Mutations in a nanobody against nucleoside triphosphate pyrophosphatase

Target, nucleoside triphosphate pyrophosphatase from Pseudomonadota: MRNIILASASGIRLKILNDFGFNVKVEIANIDEDEIKNSLLAEKFTSFDISRALAETKAKKISNKINDQIVLGADQVLDLEGKIFNKPENMELAVNLLNRLSGKKHSLYSSICLSKNGSTIWMHTEQTVLKMKKLSDSFIKDYLQEIGLETIKKYGVYQIEGVGKDLFEEIKGDEYSVMGMPIKQLINYYKINEK

Starting nanobody, numbered sequentially along the chain: EVQLVESGGGLVQAGGSLRLFCAASGFTFSDAIIAWLRQAPGKRREWVALIDDDGDTDYADSVKDRFTISRDNAKNTVSLQMNSLKPEDTAIYFCARPQPFAPTLWGQGTQVTVSS

All structures and changes in binding were computational predictions, and none was confirmed by measurement.

1. Mutation D58G was predicted to weaken binding greatly relative to the starting design, which served as the reference. Binder Asp58, in CDR2, had formed a salt bridge with target Arg2 and rested against Ile187. The variant could not be docked reliably, plausibly because glycine offered neither the charge nor the packing surface.

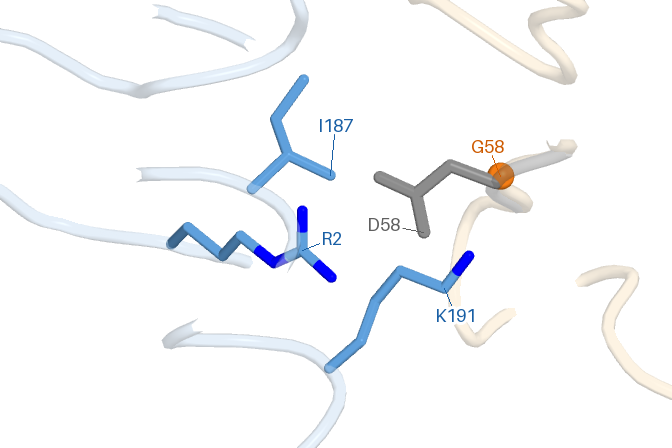
D58G overlaid on the reference pose, with the old side chain gray, the new residue orange, and target Arg2, Ile187 and Lys191 blue. Only one of the repeated predictions is pictured each time, with dashes for its possible hydrogen bonds; the text counts only contacts that most of the models share.

2. With P98Q/F101G, binding was expected to fall far below the reference. In CDR3, Pro98 had lain against target Asp19 and made a backbone hydrogen bond to Tyr176, while binder Phe101 had covered target Glu161 and Met179. No dependable complex emerged, and the paired change could not separate the effects of the mutations.

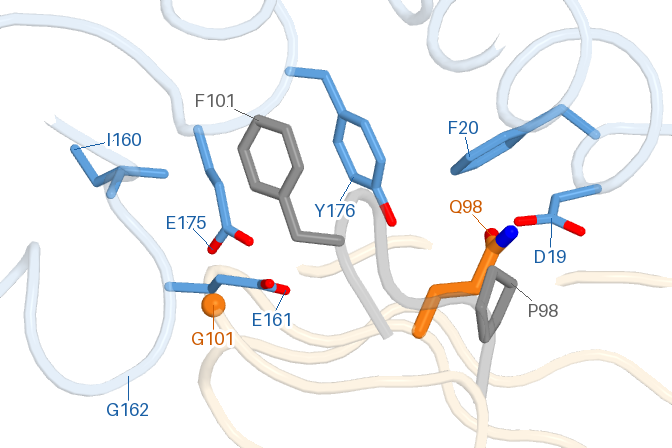
P98Q/F101G overlaid on the reference pose, near target Asp19, Glu161 and Tyr176.

3. P98I produced much looser predicted binding than the reference, with no trustworthy pose. Isoleucine kept the site beside target Asp19 and Tyr176 nonpolar, which suggested that proline's restraint on the CDR3 backbone mattered more than hydrophobicity alone.

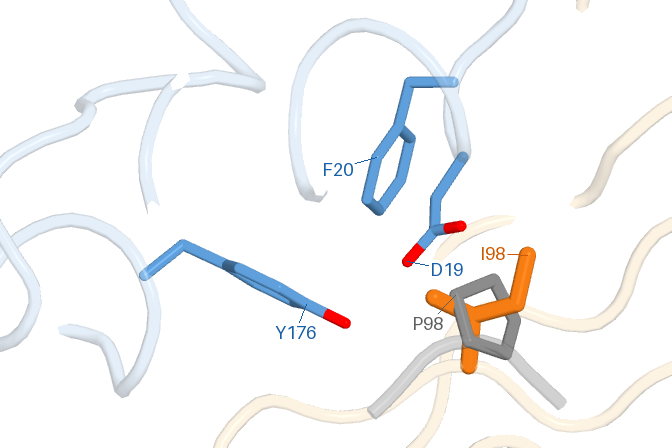
P98I overlaid on the reference pose, with target Asp19, Phe20 and Tyr176.

4. For P100Q, the computed call was greatly weakened binding. Binder Pro100 had nestled against target Glu175, Tyr176 and Met179, whereas the variant's placement was uncertain. A flexible, polar glutamine probably suited this largely nonpolar contact less well than a compact ring.

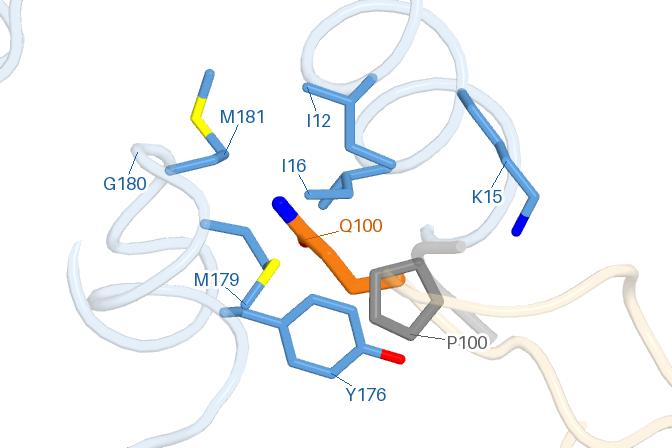
P100Q overlaid on the reference pose, near target Ile16, Tyr176 and Met179.

5. With D58S, binding was expected to decrease sharply, and the model settled on no convincing arrangement. Unlike glycine, serine retained a polar side chain, so the shared outcome pointed to the missing negative charge opposite target Arg2.

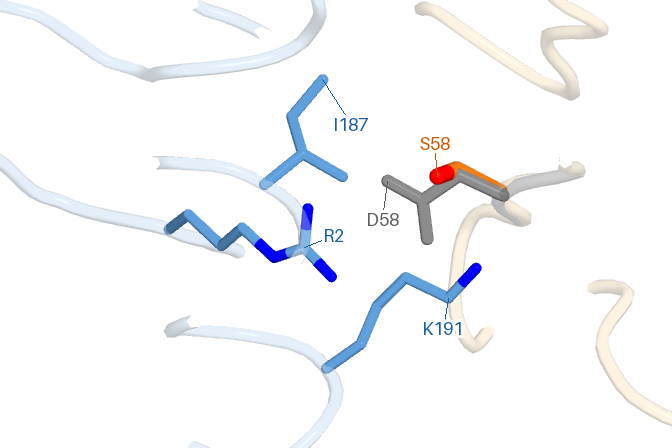
D58S overlaid on the reference pose, with target Arg2, Ile187 and Lys191.

6. L50R gave far looser modelled binding than the reference. Leu50, in CDR2, had made a hydrophobic contact with target Phe20. The new contacts could not be established, but burying a charge there, near target Lys191, was a likely cost.

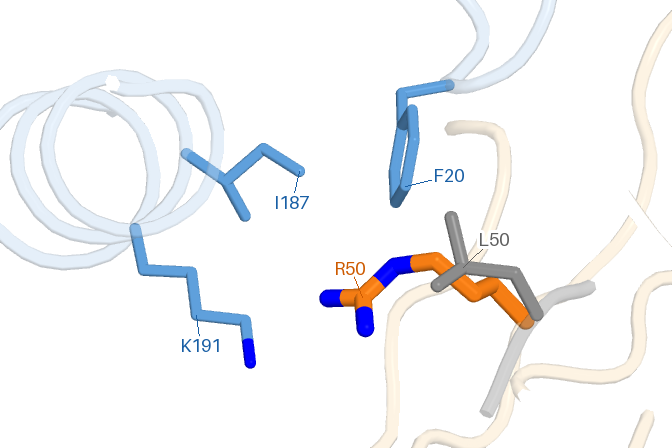
L50R with target Phe20, Ile187 and Lys191.

7. Mutation I33V was predicted to improve binding greatly and became the reference. In CDR1, Ile33 had touched target Phe20 and Tyr176, while the shorter valine retained only Phe20. Binder framework residue Trp47 gained a hydrogen bond to the backbone of target Asp19, and binder Asp52 and Pro100 lost packing against target Lys184 and Glu175, respectively. The smaller side chain may have let the nanobody seat differently, though the contacts did not explain the size of the gain.

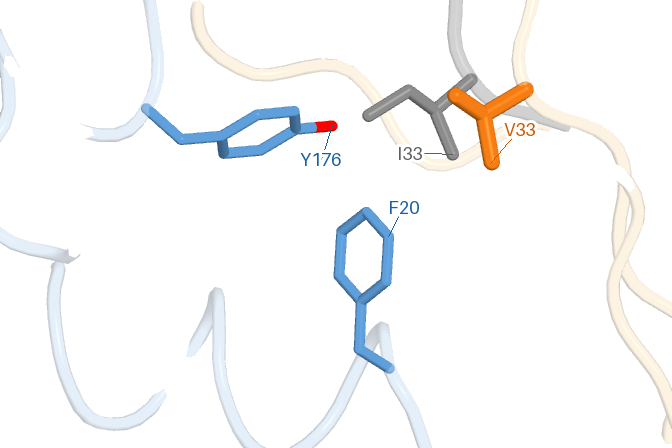
I33V with target Phe20 and Tyr176.

8. With F101G alone on the I33V background, binding was expected to decrease. In this reference, binder Phe101 had spread across target Ile160, Glu161, Lys165, Glu175 and Met179, but glycine only grazed Glu161 and Met179. A new backbone hydrogen bond from binder Ala102 to target Lys15 apparently did not repay the lost surface.

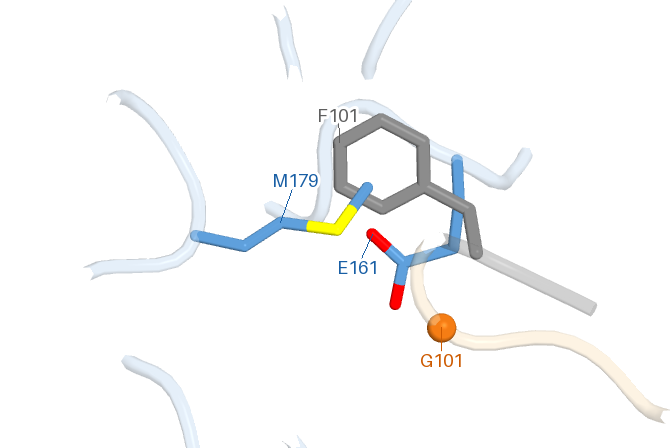
F101G with target Glu161 and Met179, the earlier binder overlaid on the variant's pose.

9. D58R produced much looser predicted binding and no reliable complex. Binder Asp58 had paired with target Arg2 and leaned on Lys191, so arginine presumably brought like charges together. Along with the glycine and serine variants, this argued for an acidic residue here.

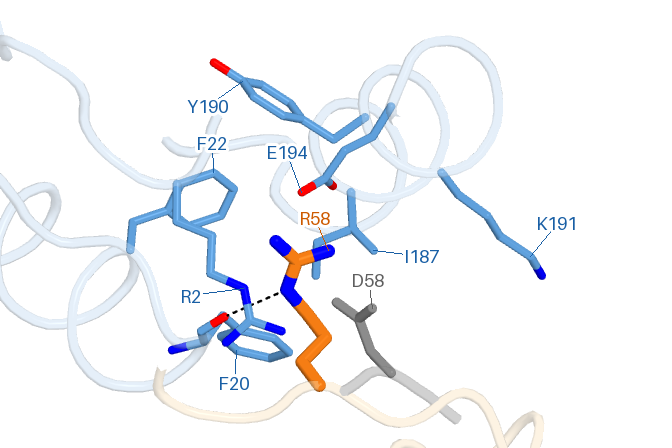
D58R near target Arg2, Ile187, Lys191 and Glu194.

10. For T104W, the prediction was severely weakened binding. Thr104, in CDR3, had only brushed target Lys15 and Asp19, and the variant could not be positioned with confidence. A bulky, mostly nonpolar indole may have been a poor neighbor for these charged residues.

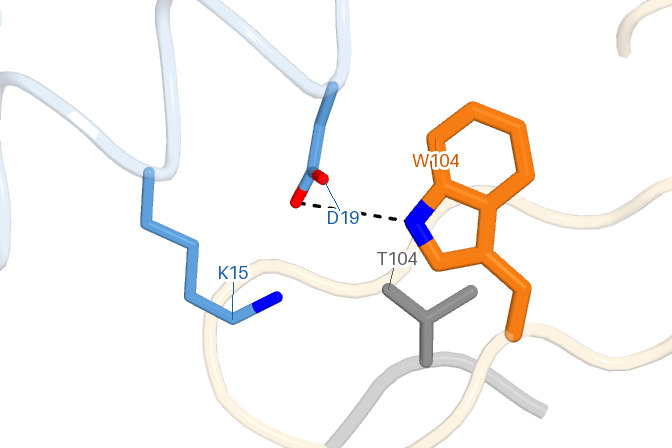
T104W with target Lys15 and Asp19.

11. With D52S, binding was expected to drop steeply, and the docking was left unresolved. Asp52, in CDR2, had made only glancing contact with target Lys184, too little to explain the loss. Its charge may have attracted the lysine from a distance or helped organize the loop.

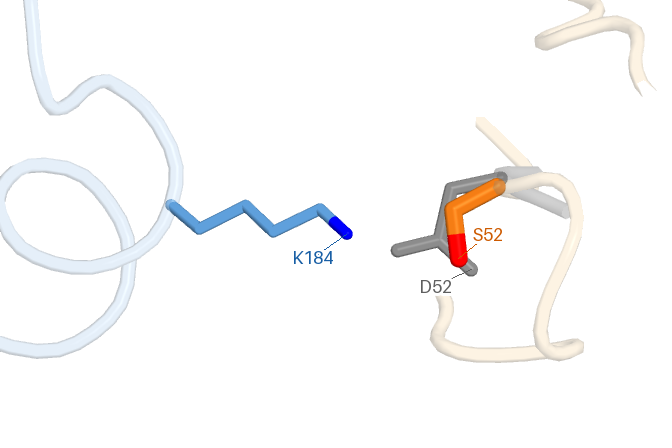
D52S with target Lys184.

12. Q99W yielded far looser computed binding, without a credible pose. Binder Gln99 had hydrogen-bonded to target Lys15 through its backbone. Tryptophan could in principle have kept that bond, so its bulk perhaps disturbed the shape of CDR3.

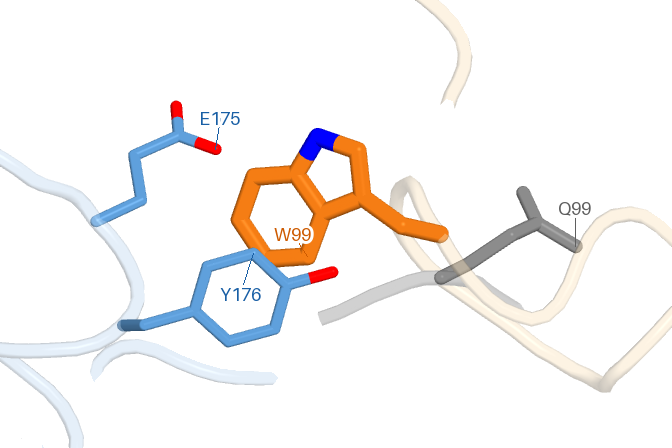
Q99W overlaid on the reference pose, with target Glu175 and Tyr176.

13. The CDR2 pair D53E/T57Y was predicted to weaken binding. Glu53 preserved the salt bridge to target Lys184, and binder Tyr57 preserved the backbone hydrogen bond to target Lys191. Binder Asp52 gained a salt bridge to Lys184, while binder Gln99 lost its backbone bond to target Lys15. That distant loss may have contributed, but neither mutation could be singled out.

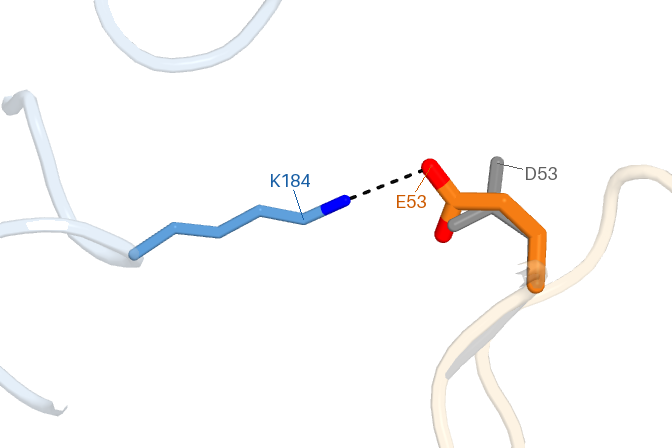
The D53E mutation with target Lys184.

14. With F101T, binding was expected to increase, and the variant became the reference, retaining I33V. The phenylalanine's broad contact with target Ile160, Glu161, Lys165, Glu175 and Met179 gave way to threonine packing against Ile12 and Glu161. Binder Pro100 also reached target Ile16. Since glycine had fared worse, the site seemed to favor a side chain small enough to let the loop settle but large enough to pack.

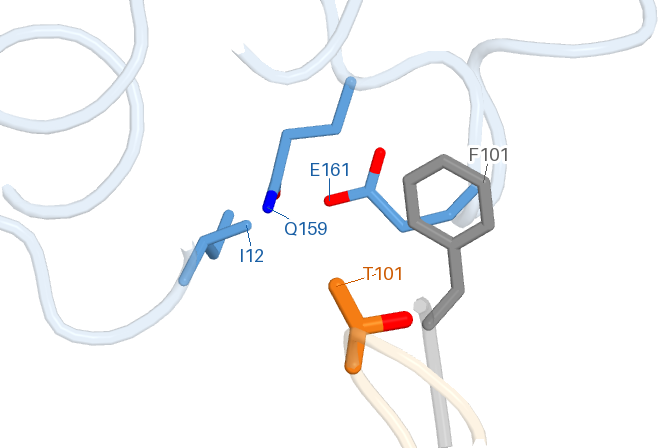
F101T with target Ile12, Gln159 and Glu161, the earlier binder overlaid on the variant's pose.

15. D53W/T57Q produced tighter predicted binding, and both mutations were carried into the reference. Binder Trp53 traded the aspartate's salt bridge with target Lys184 for packing against Asp174, Tyr176 and Lys184, while binder Asp56 picked up a salt bridge to that lysine. Binder Gln57 kept the backbone hydrogen bond to target Lys191. Added aromatic surface with charge pairing maintained was a plausible explanation, although neither mutation was tested alone.

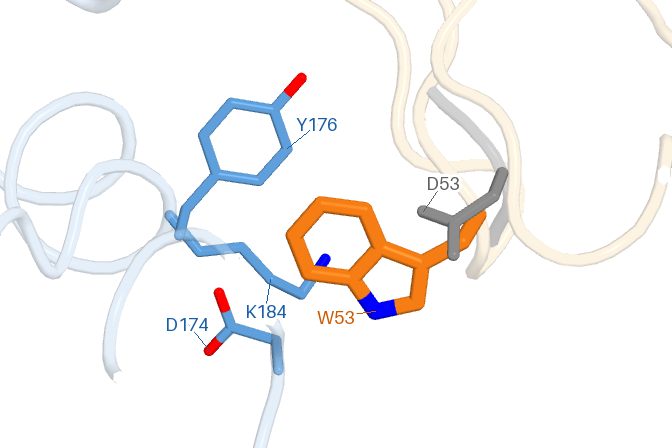
The D53W mutation with target Asp174, Tyr176 and Lys184.

16. For D54W, the computed call was greatly weakened binding. Binder Asp54 had both packed against target Lys184 and formed a salt bridge with it, and the variant had no well-defined placement. Losing the carboxylate, or crowding a large ring beside binder Trp53, could have been responsible.

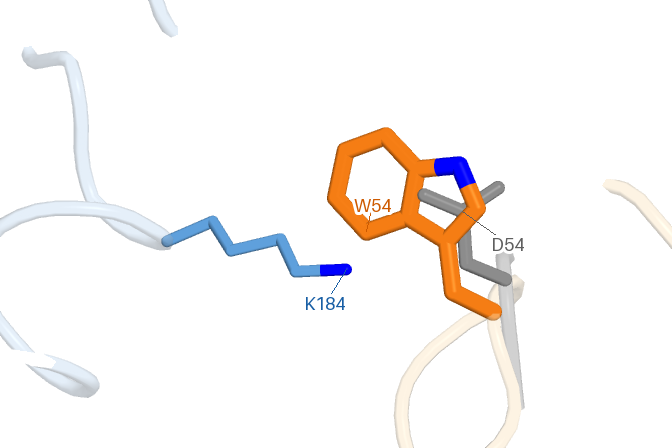
D54W with target Lys184.

17. With T104L, binding was expected to fall far below the reference. Binder Thr104 by now hydrogen-bonded to target Lys15, whereas leucine merely skimmed target Asp19. Binder Val33 lost the contact it had regained with target Tyr176, and binder Trp47 lost its hold on target Phe20 and the Asp19 backbone. Binder Pro98 and Pro100 gained packing against target Phe20 and Glu175, respectively, and binder Ala102 gained a backbone bond to target Lys15. These gains apparently fell short, and as with tryptophan, the result suggested a need for a small polar side chain.

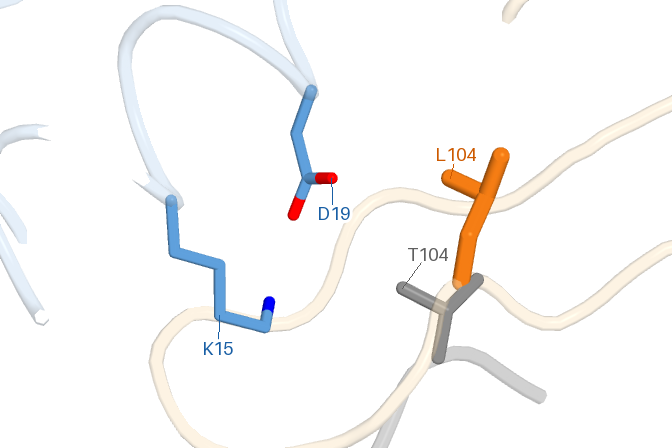
T104L with target Lys15 and Asp19.

The best design, I33V/D53W/T57Q/F101T, had a confidently modelled interface and was predicted to bind far better than the start: EVQLVESGGGLVQAGGSLRLFCAASGFTFSDAVIAWLRQAPGKRREWVALIDWDGDQDYADSVKDRFTISRDNAKNTVSLQMNSLKPEDTAIYFCARPQPTAPTLWGQGTQVTVSS

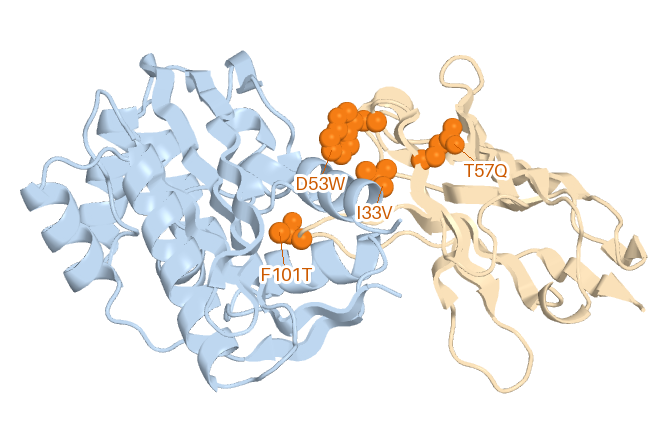
The final complex, with the target pale blue, the binder pale orange and the side chains that differ from the start as orange spheres.

The predictions favored a closely fitted nonpolar surface around target Phe20, supplied by binder Val33, Trp47 and Leu50, with valine preferred to isoleucine at 33. Opposite the target's basic residues they favored acids: binder Asp58 for target Arg2, and binder Asp52, Asp54 and Asp56 for target Lys184. Binder Trp53, introduced together with Gln57, added an aromatic face beside that lysine, while position 57 bonded to target Lys191 through its backbone with each side chain tried.

In CDR3, the models preferred proline at 98 and 100 and threonine at 101 and 104. In the final complex, binder Thr101 touched target Ile12 and hydrogen-bonded to Glu161, and binder Thr104 hydrogen-bonded to target Lys15. The changes they disfavored were removing the acids at 52, 54 or 58, placing arginine at 50, replacing either proline, cutting 101 back to glycine, and putting bulky hydrophobic side chains at 99 or 104.